# Fitting a nanobody to the response regulator PleD

The surface this nanobody covers on the response regulator PleD is mostly helical, with nonpolar side chains lying among lysine and glutamines. Every structure and binding outcome here comes from computation, not from measurement.

Target sequence: MTTKRILIIDDDDGVRDIIQISLEVAAGWEVITACCGTEGLQLAQSEQPDAILLDVMMPDMDGATTFKRLQANPATQQIPTILLTAKAKMSEKQQFIALGVTGVITKPFEAMDLVDQIRTLLRWTN

Starting nanobody: QVQLQESGGGVVGPGGSLRLACAFSGRTLNLFPVAWFRQTPGEERDFVAAINLINGKRSYGDFVEGRFTITRDNAKNTVNLQMNFLKPEDTADYYCAADDGSTGSLGFNYWGQGTQVTVSS

Modelled complex:
Amino acid sequence: MTTKRILIIDDDDGVRDIIQISLEVAAGWEVITACCGTEGLQLAQSEQPDAILLDVMMPDMDGATTFKRLQANPATQQIPTILLTAKAKMSEKQQFIALGVTGVITKPFEAMDLVDQIRTLLRWTN
Amino acid sequence: QVQLQESGGGVVGPGGSLRLACAFSGRTLNLFPVAWFRQTPGEERDFVAAINLINGKRSYGDFVEGRFTITRDNAKNTVNLQMNFLKPEDTADYYCAADDGSTGSLGFNYWGQGTQVTVSS
């Protein structure tokens, strides 16, 4: 069984719940949730997920800071990270990739499309 | 404060090679990443290559197709871009950029003045 384990880092309880249900129902993936950047850093290290979905706009420790800390930590720097963002300009996406982000998913997203987008960005097979 | 200075631009024929250098003055231990971008007049800036100075990870824009290599030279305090098999479409101003982690957003807050690369037949 090649069940994937995804960590979701997003401060919005509703968005986090929708993503979790979507991934569990549509893909059968195991989902780990974090409500903030600090918790996300701890869980990324302890749980060693196959990938991270990271919301950009979070209070206190935003997604940019969270991502930079993930990349600075040898225990988590190899885990591919996909950003969830409302911004979709090509120049912004290129800067995100230059910073080491594996991919970008634009909000709002369709629940059915989310799994396919993740598989495409991470080059995962069914 | 970080200051960036590009060098190594010039004119070369198709298939030729150039080596760009980005020299830093100031705090270099906190830079991640250092990146090269390019821009043609009237177009948006394109990502060329990046290196994370903390963990050594490198990334490249899709159009690079294995032709460019980004490296760090600690002795000279530079980040270099070796460009091989240059094509006319590689003609652009090339900019070095850096992020020192001081902002709360994903972006680059230090930019050089640019160096012109011209590939002409």

Residues are numbered sequentially along each chain, not by an antibody scheme. Mutations are always in the binder, and each trial starts from the best design so far and is compared with it.

## Trial 1

Q: In the binder's CDR3 loop, Asp99 forms a salt bridge with target Lys68, and Phe108 rests against target Gln95, Ala98 and Leu99. What do Asp99Ser and Phe108Tyr do?

A: Predicted affinity decreases sharply, and no reliable complex emerges. Losing the charge pair or pushing a hydroxyl into a largely nonpolar contact could be responsible.

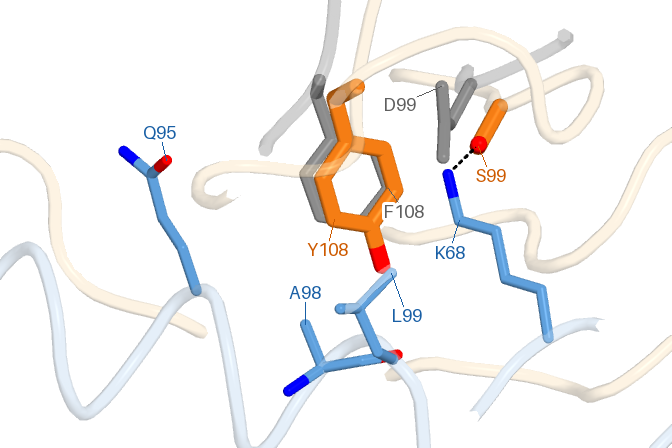
Asp99Ser and Phe108Tyr near target Lys68, Gln95, Ala98 and Leu99, with old side chains gray, new ones orange and target residues blue. The close-ups each come from a single predicted structure, whose polar contacts are dashed; the discussion ignores those that don't recur across predictions.

## Trial 2

Q: Leu53 in CDR2 has no lasting target contact. In CDR3, Gly104 grazes target Asp62, Ala64 and Thr65, and Gly107 grazes target Gln95 and Leu99. What follows from Leu53Gly, Gly104Asp and Gly107Leu?

A: The design is predicted to bind more tightly, and all three mutations are kept. Leu107 lies against target Glu92 and Gln95, Gly53 stays out of contact, and Asp104 sits near the like-charged target Asp62. Added packing may outweigh that repulsion, though no mutation is tested alone.

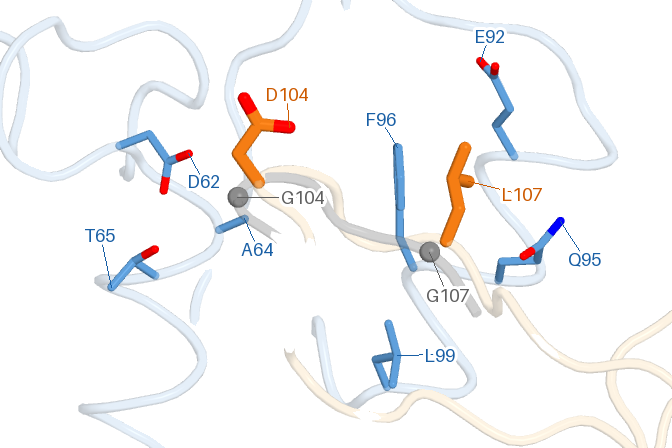
Gly107Leu and Gly104Asp with target Asp62, Glu92 and Gln95.

## Trial 3

Q: Leu106 in CDR3 nestles among target Ala64, Lys68, Leu83, Phe96 and Leu99. How does Leu106Tyr fare?

A: Predicted affinity decreases. Tyrosine keeps target Ala64 and Phe96 and reaches Val56, but loses the others. This greasy pocket probably accommodates a hydroxyl poorly.

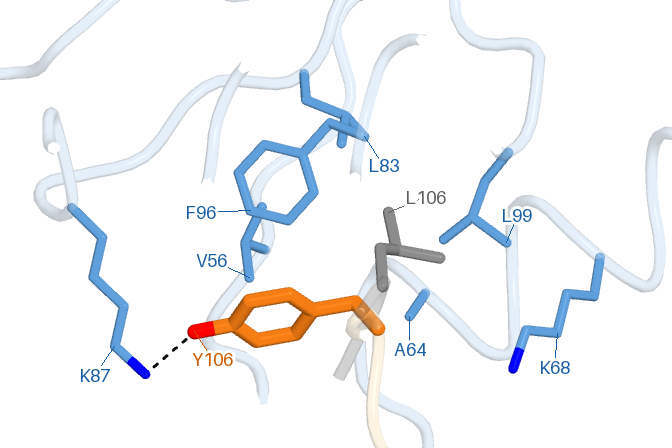
Leu106Tyr among target Val56, Ala64, Leu83, Phe96 and Leu99.

## Trial 4

Q: Binder Asp99 pairs with target Lys68, Leu106 occupies the pocket, and Phe108 adds a backbone hydrogen bond with target Gln95 to its packing. What about Asp99Gly, Leu106Ile and Phe108Val?

A: This variant is predicted to bind much more weakly, with no dependable placement on the target. A charge, a ring and the pocket residue's shape change together, so the cause is unresolved.

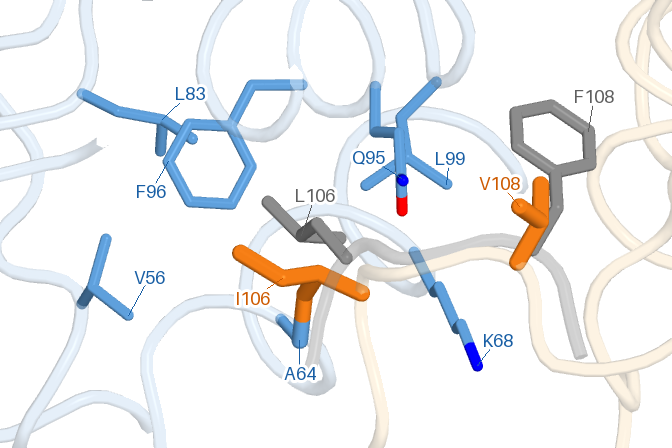
Leu106Ile and Phe108Val near target Ala64, Gln95, Phe96 and Leu99.

## Trial 5

Q: Leu107 meets target Glu92 and Gln95, while Phe108 covers target Gln95, Ala98 and Leu99. What happens with Leu107Tyr and Phe108Tyr?

A: There is a large decrease in predicted affinity, and the binder's position becomes uncertain. Phe108Tyr, shared with trial 1, is a suspect, although Tyr107 may contribute.

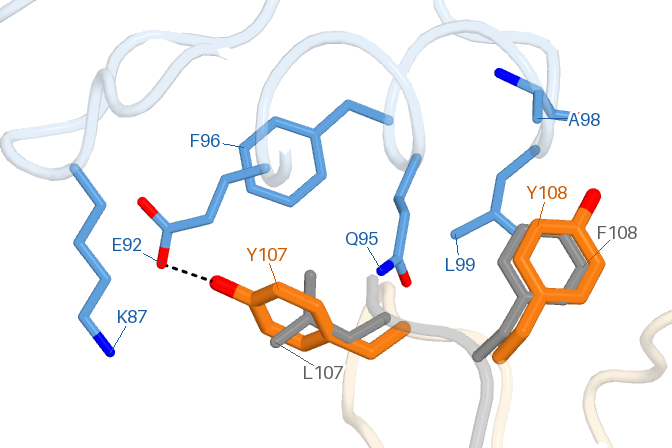
Leu107Tyr and Phe108Tyr beside target Glu92, Gln95, Ala98 and Leu99.

## Trial 6

Q: In CDR3, Gly101 brushes target Lys68, Asp104 lies near target Asp62, and Phe108 sits over target Ala98 and its neighbors. What do Gly101Ala, Asp104Val and Phe108Tyr bring?

A: Predicted affinity again decreases steeply, without a trustworthy complex. Removing the like-charge pairing does not rescue Tyr108, whose hydroxyl may not fit.

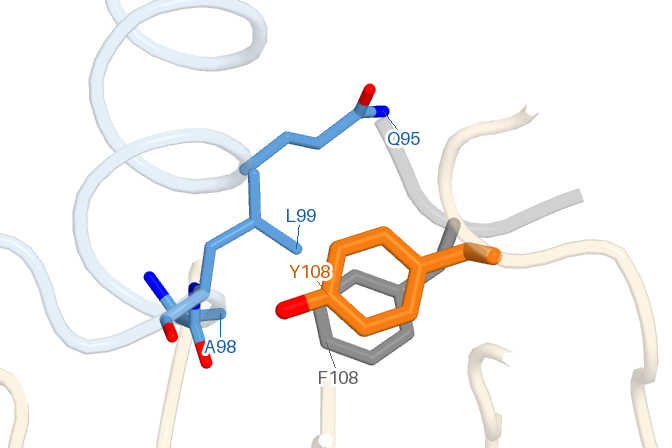
Phe108Tyr with target Gln95, Ala98 and Leu99.

## Trial 7

Q: Binder Asp99 bridges to target Lys68 and touches target Leu99, and Leu107 leans on target Glu92 and Gln95. How do Asp99Ser and Leu107Ile compare?

A: The design is predicted to bind more weakly. The salt bridge disappears, Ile107 only skims target Gln95 and Leu99, and binder Asn55 loses a hydrogen bond to target Gln77. Either mutation could matter. The complex survives Ser99 here, which casts further suspicion on Tyr108 in trial 1.

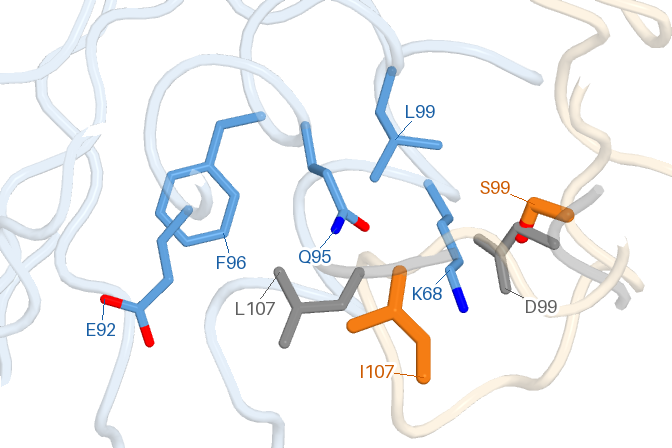
Leu107Ile and Asp99Ser near target Lys68, Glu92 and Gln95.

## Trial 8

Q: Asp104 neighbors target Asp62, Ser105 grazes target Ala64 and Lys68, and Leu106 sits in the pocket. What results from Asp104Val, Ser105Asn and Leu106Tyr?

A: Predicted affinity decreases. Asn105 gains a backbone hydrogen bond with target Lys68 and Val104 makes little contact, while Tyr106 retains only target Ala64. As in trial 3, poor pocket filling is the likely cost.

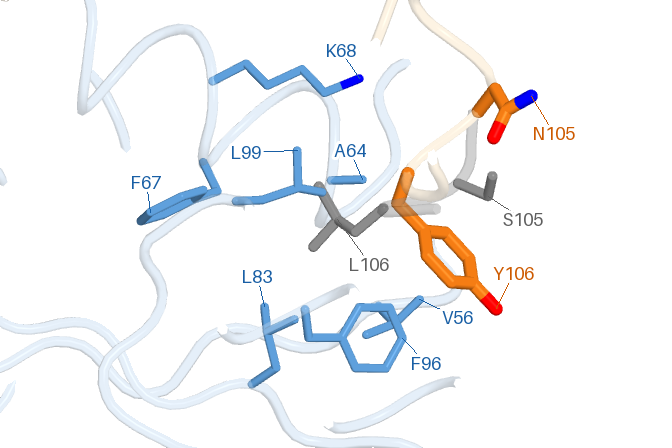
Leu106Tyr and Ser105Asn with target Ala64, Lys68, Phe96 and Leu99.

## Trial 9

Q: Pro33 in CDR1 and Phe108 both press on target Leu99, while Thr103 in CDR3 lightly meets target Lys68. What do Pro33Tyr, Thr103Tyr and Phe108Thr do?

A: The nanobody is predicted to bind far more weakly and finds no convincing orientation. Losing the ring at 108 could explain this, as could crowding by the new tyrosines.

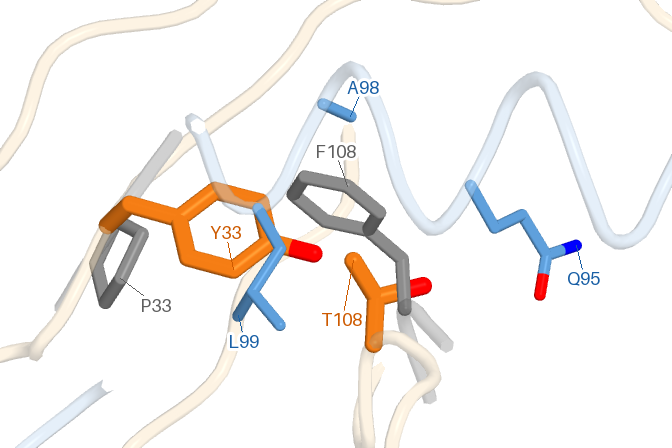
Pro33Tyr and Phe108Thr around target Gln95, Ala98 and Leu99.

## Trial 10

Q: Ile54 in CDR2 contacts target Ala72, and Gly101 brushes target Lys68. What is the effect of Ile54Leu and Gly101Val?

A: Predicted affinity increases, and both mutations carry forward. Their own contacts hardly change. However, binder Phe32 now meets target Lys68 and Gln71, and Thr103 gains a backbone hydrogen bond with that lysine as Leu106 leaves it. The benefit may come indirectly, from resettled loops.

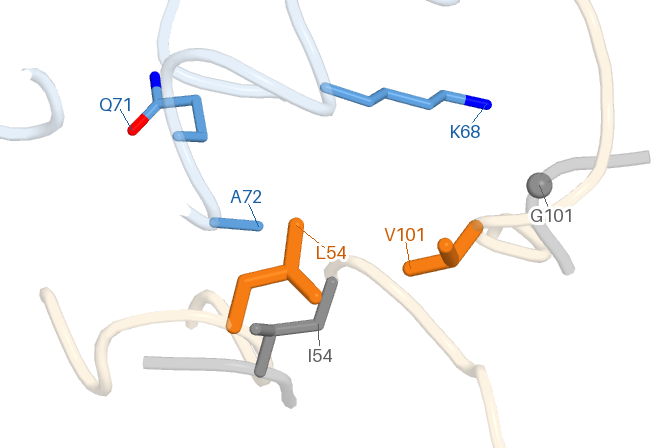
Ile54Leu and Gly101Val near target Lys68, Gln71 and Ala72.

## Trial 11

Q: Binder Asp99 holds its salt bridge to target Lys68, and Leu106 touches target Ala64, Phe96 and Leu99. What about Asp99Tyr and Leu106Phe?

A: Predicted affinity is essentially unchanged, so neither is kept. Tyr99 hydrogen-bonds to target Lys68, and Phe106 extends to target Val56, Gly63, Phe67 and Leu83. Fuller packing may offset the lost salt bridge and the lost target contacts of binder Phe32 and Thr103. The pocket can apparently hold a ring, suggesting that tyrosine's difficulty there is its hydroxyl.

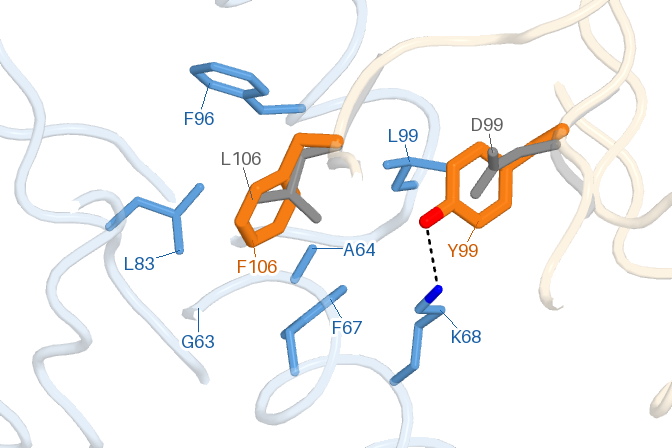
Leu106Phe and Asp99Tyr with target Phe67, Lys68, Leu83 and Phe96.

## Trial 12

Q: Pro33 rests on target Leu99. How does Pro33Thr alone fare?

A: It is predicted to bind more tightly and becomes the best design so far. Thr33 keeps that contact, binder Asn52 gains a hydrogen bond to the backbone of target Leu99, and Leu54 replaces Phe32 against target Lys68 and Gln71. Removing proline's constraint may let the neighboring CDR2 settle closer.

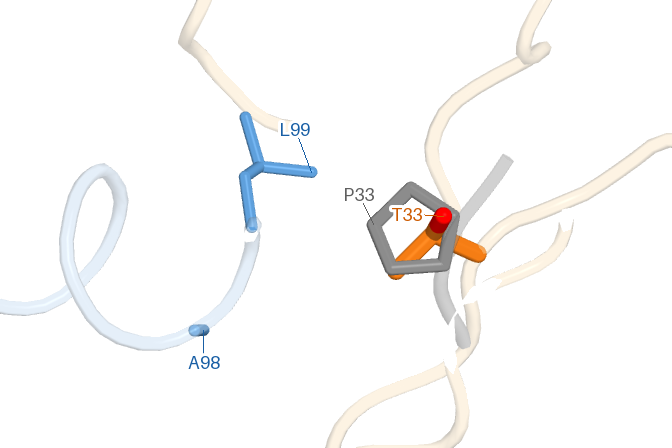
Pro33Thr beside target Ala98 and Leu99.

## Trial 13

Q: Asn55 in CDR2 hydrogen-bonds to the backbone and side chain of target Gln71. What does Asn55Asp do?

A: Predicted affinity decreases. Asp55 only skims target Gln71 and Gln77, and new contacts from binder Glu44 and Trp111 do not compensate. Asparagine's amide can donate hydrogen bonds whereas aspartate's carboxylate cannot, which probably explains the loss.

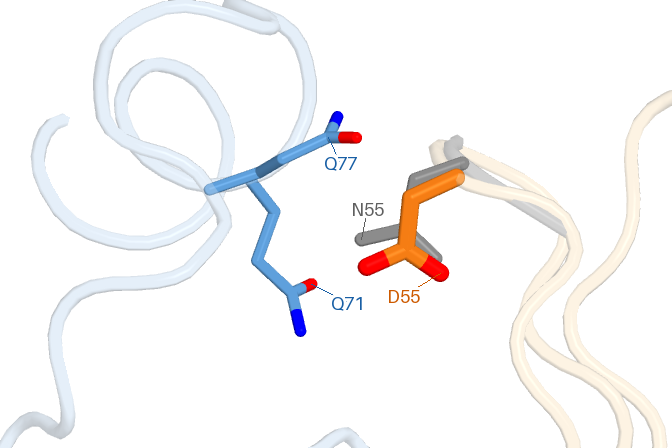
Asn55Asp with target Gln71 and Gln77.

## Trial 14

Q: Asn52 in CDR2 hydrogen-bonds to target Gln71 and the backbone of target Leu99, while Phe108 covers target Gln95, Ala98 and Leu99. What follows from Asn52Tyr and Phe108Ser?

A: Much weaker binding is predicted, with no credible bound arrangement. A compact polar contact and a broad nonpolar one are altered together, and either might be decisive.

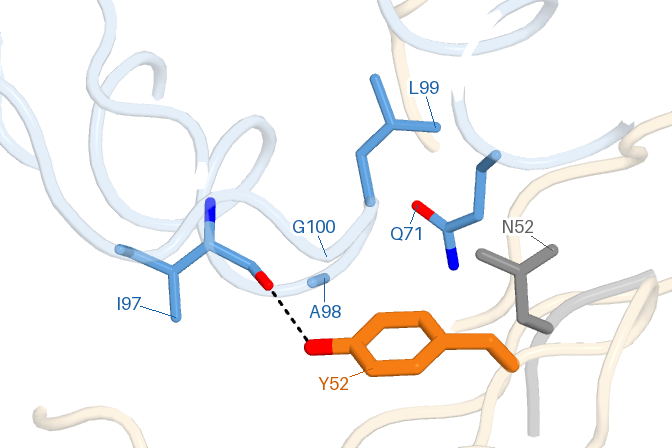
Asn52Tyr near target Gln71, Ala98 and Leu99.

## Trial 15

Q: Thr28 in CDR1 makes no persistent target contact. What does Thr28Ser change?

A: Predicted affinity stays about level, and the mutation is not kept. Ser28 also remains clear of the target, which likely explains the indifference.

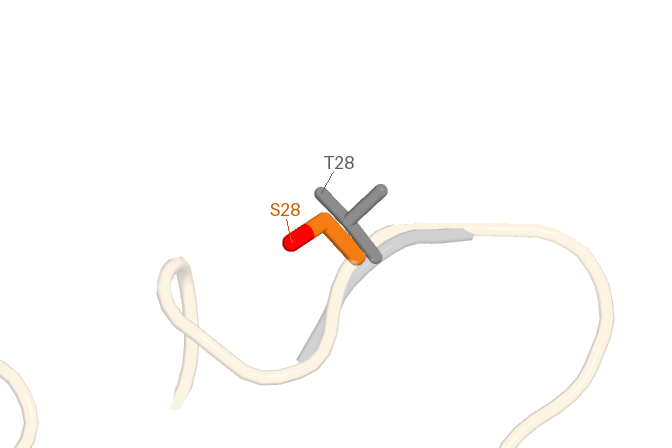
Thr28Ser, with no target residue near enough to draw.

## The final design

The best design overall comes from trial 12 and carries Pro33Thr, Leu53Gly, Ile54Leu, Gly101Val, Gly104Asp and Gly107Leu. It is predicted to bind much more tightly than the starting nanobody, with a confidently modelled interface.

Final nanobody: QVQLQESGGGVVGPGGSLRLACAFSGRTLNLFTVAWFRQTPGEERDFVAAINGLNGKRSYGDFVEGRFTITRDNAKNTVNLQMNFLKPEDTADYYCAADDVSTDSLLFNYWGQGTQVTVSS

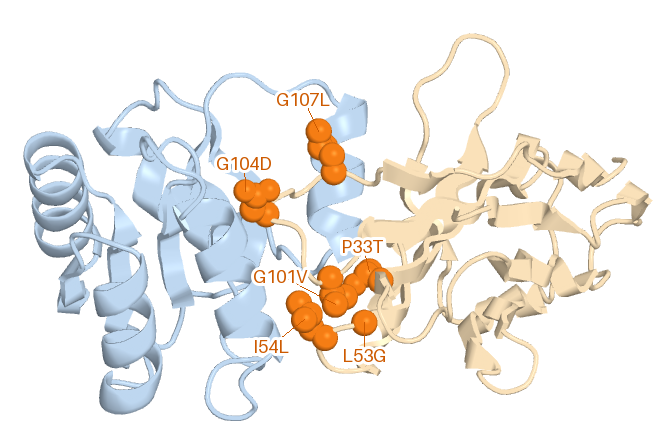
The whole final complex, with the target pale blue, the binder pale orange and side chains that differ from the start as orange spheres.

## What this target wants

The predictions favor nonpolar coverage of target Gln95, Phe96, Ala98 and Leu99. Keep binder Phe108: every variant replacing it has far lower predicted affinity, although each carries other mutations too. Position 106 suits leucine, or possibly phenylalanine, and leucine at 107 adds packing. Framework Phe37, Phe47 and Ala50, never mutated here, complete this patch, and threonine is preferred to proline at 33.

Around it, the predictions favor polar partners: binder Asp99, Thr103 and Ser105 for target Lys68, and the amides of Asn52 and Asn55 for target Gln71, with Leu54 packed alongside. Binder Lys57 and Asp62, also untested, engage target Gln77 and Arg123 respectively.

The modelled results argue against tyrosine at 106, aspartate at 55, any of the tested replacements at 108, and giving up the salt bridge at 99 without compensating contacts.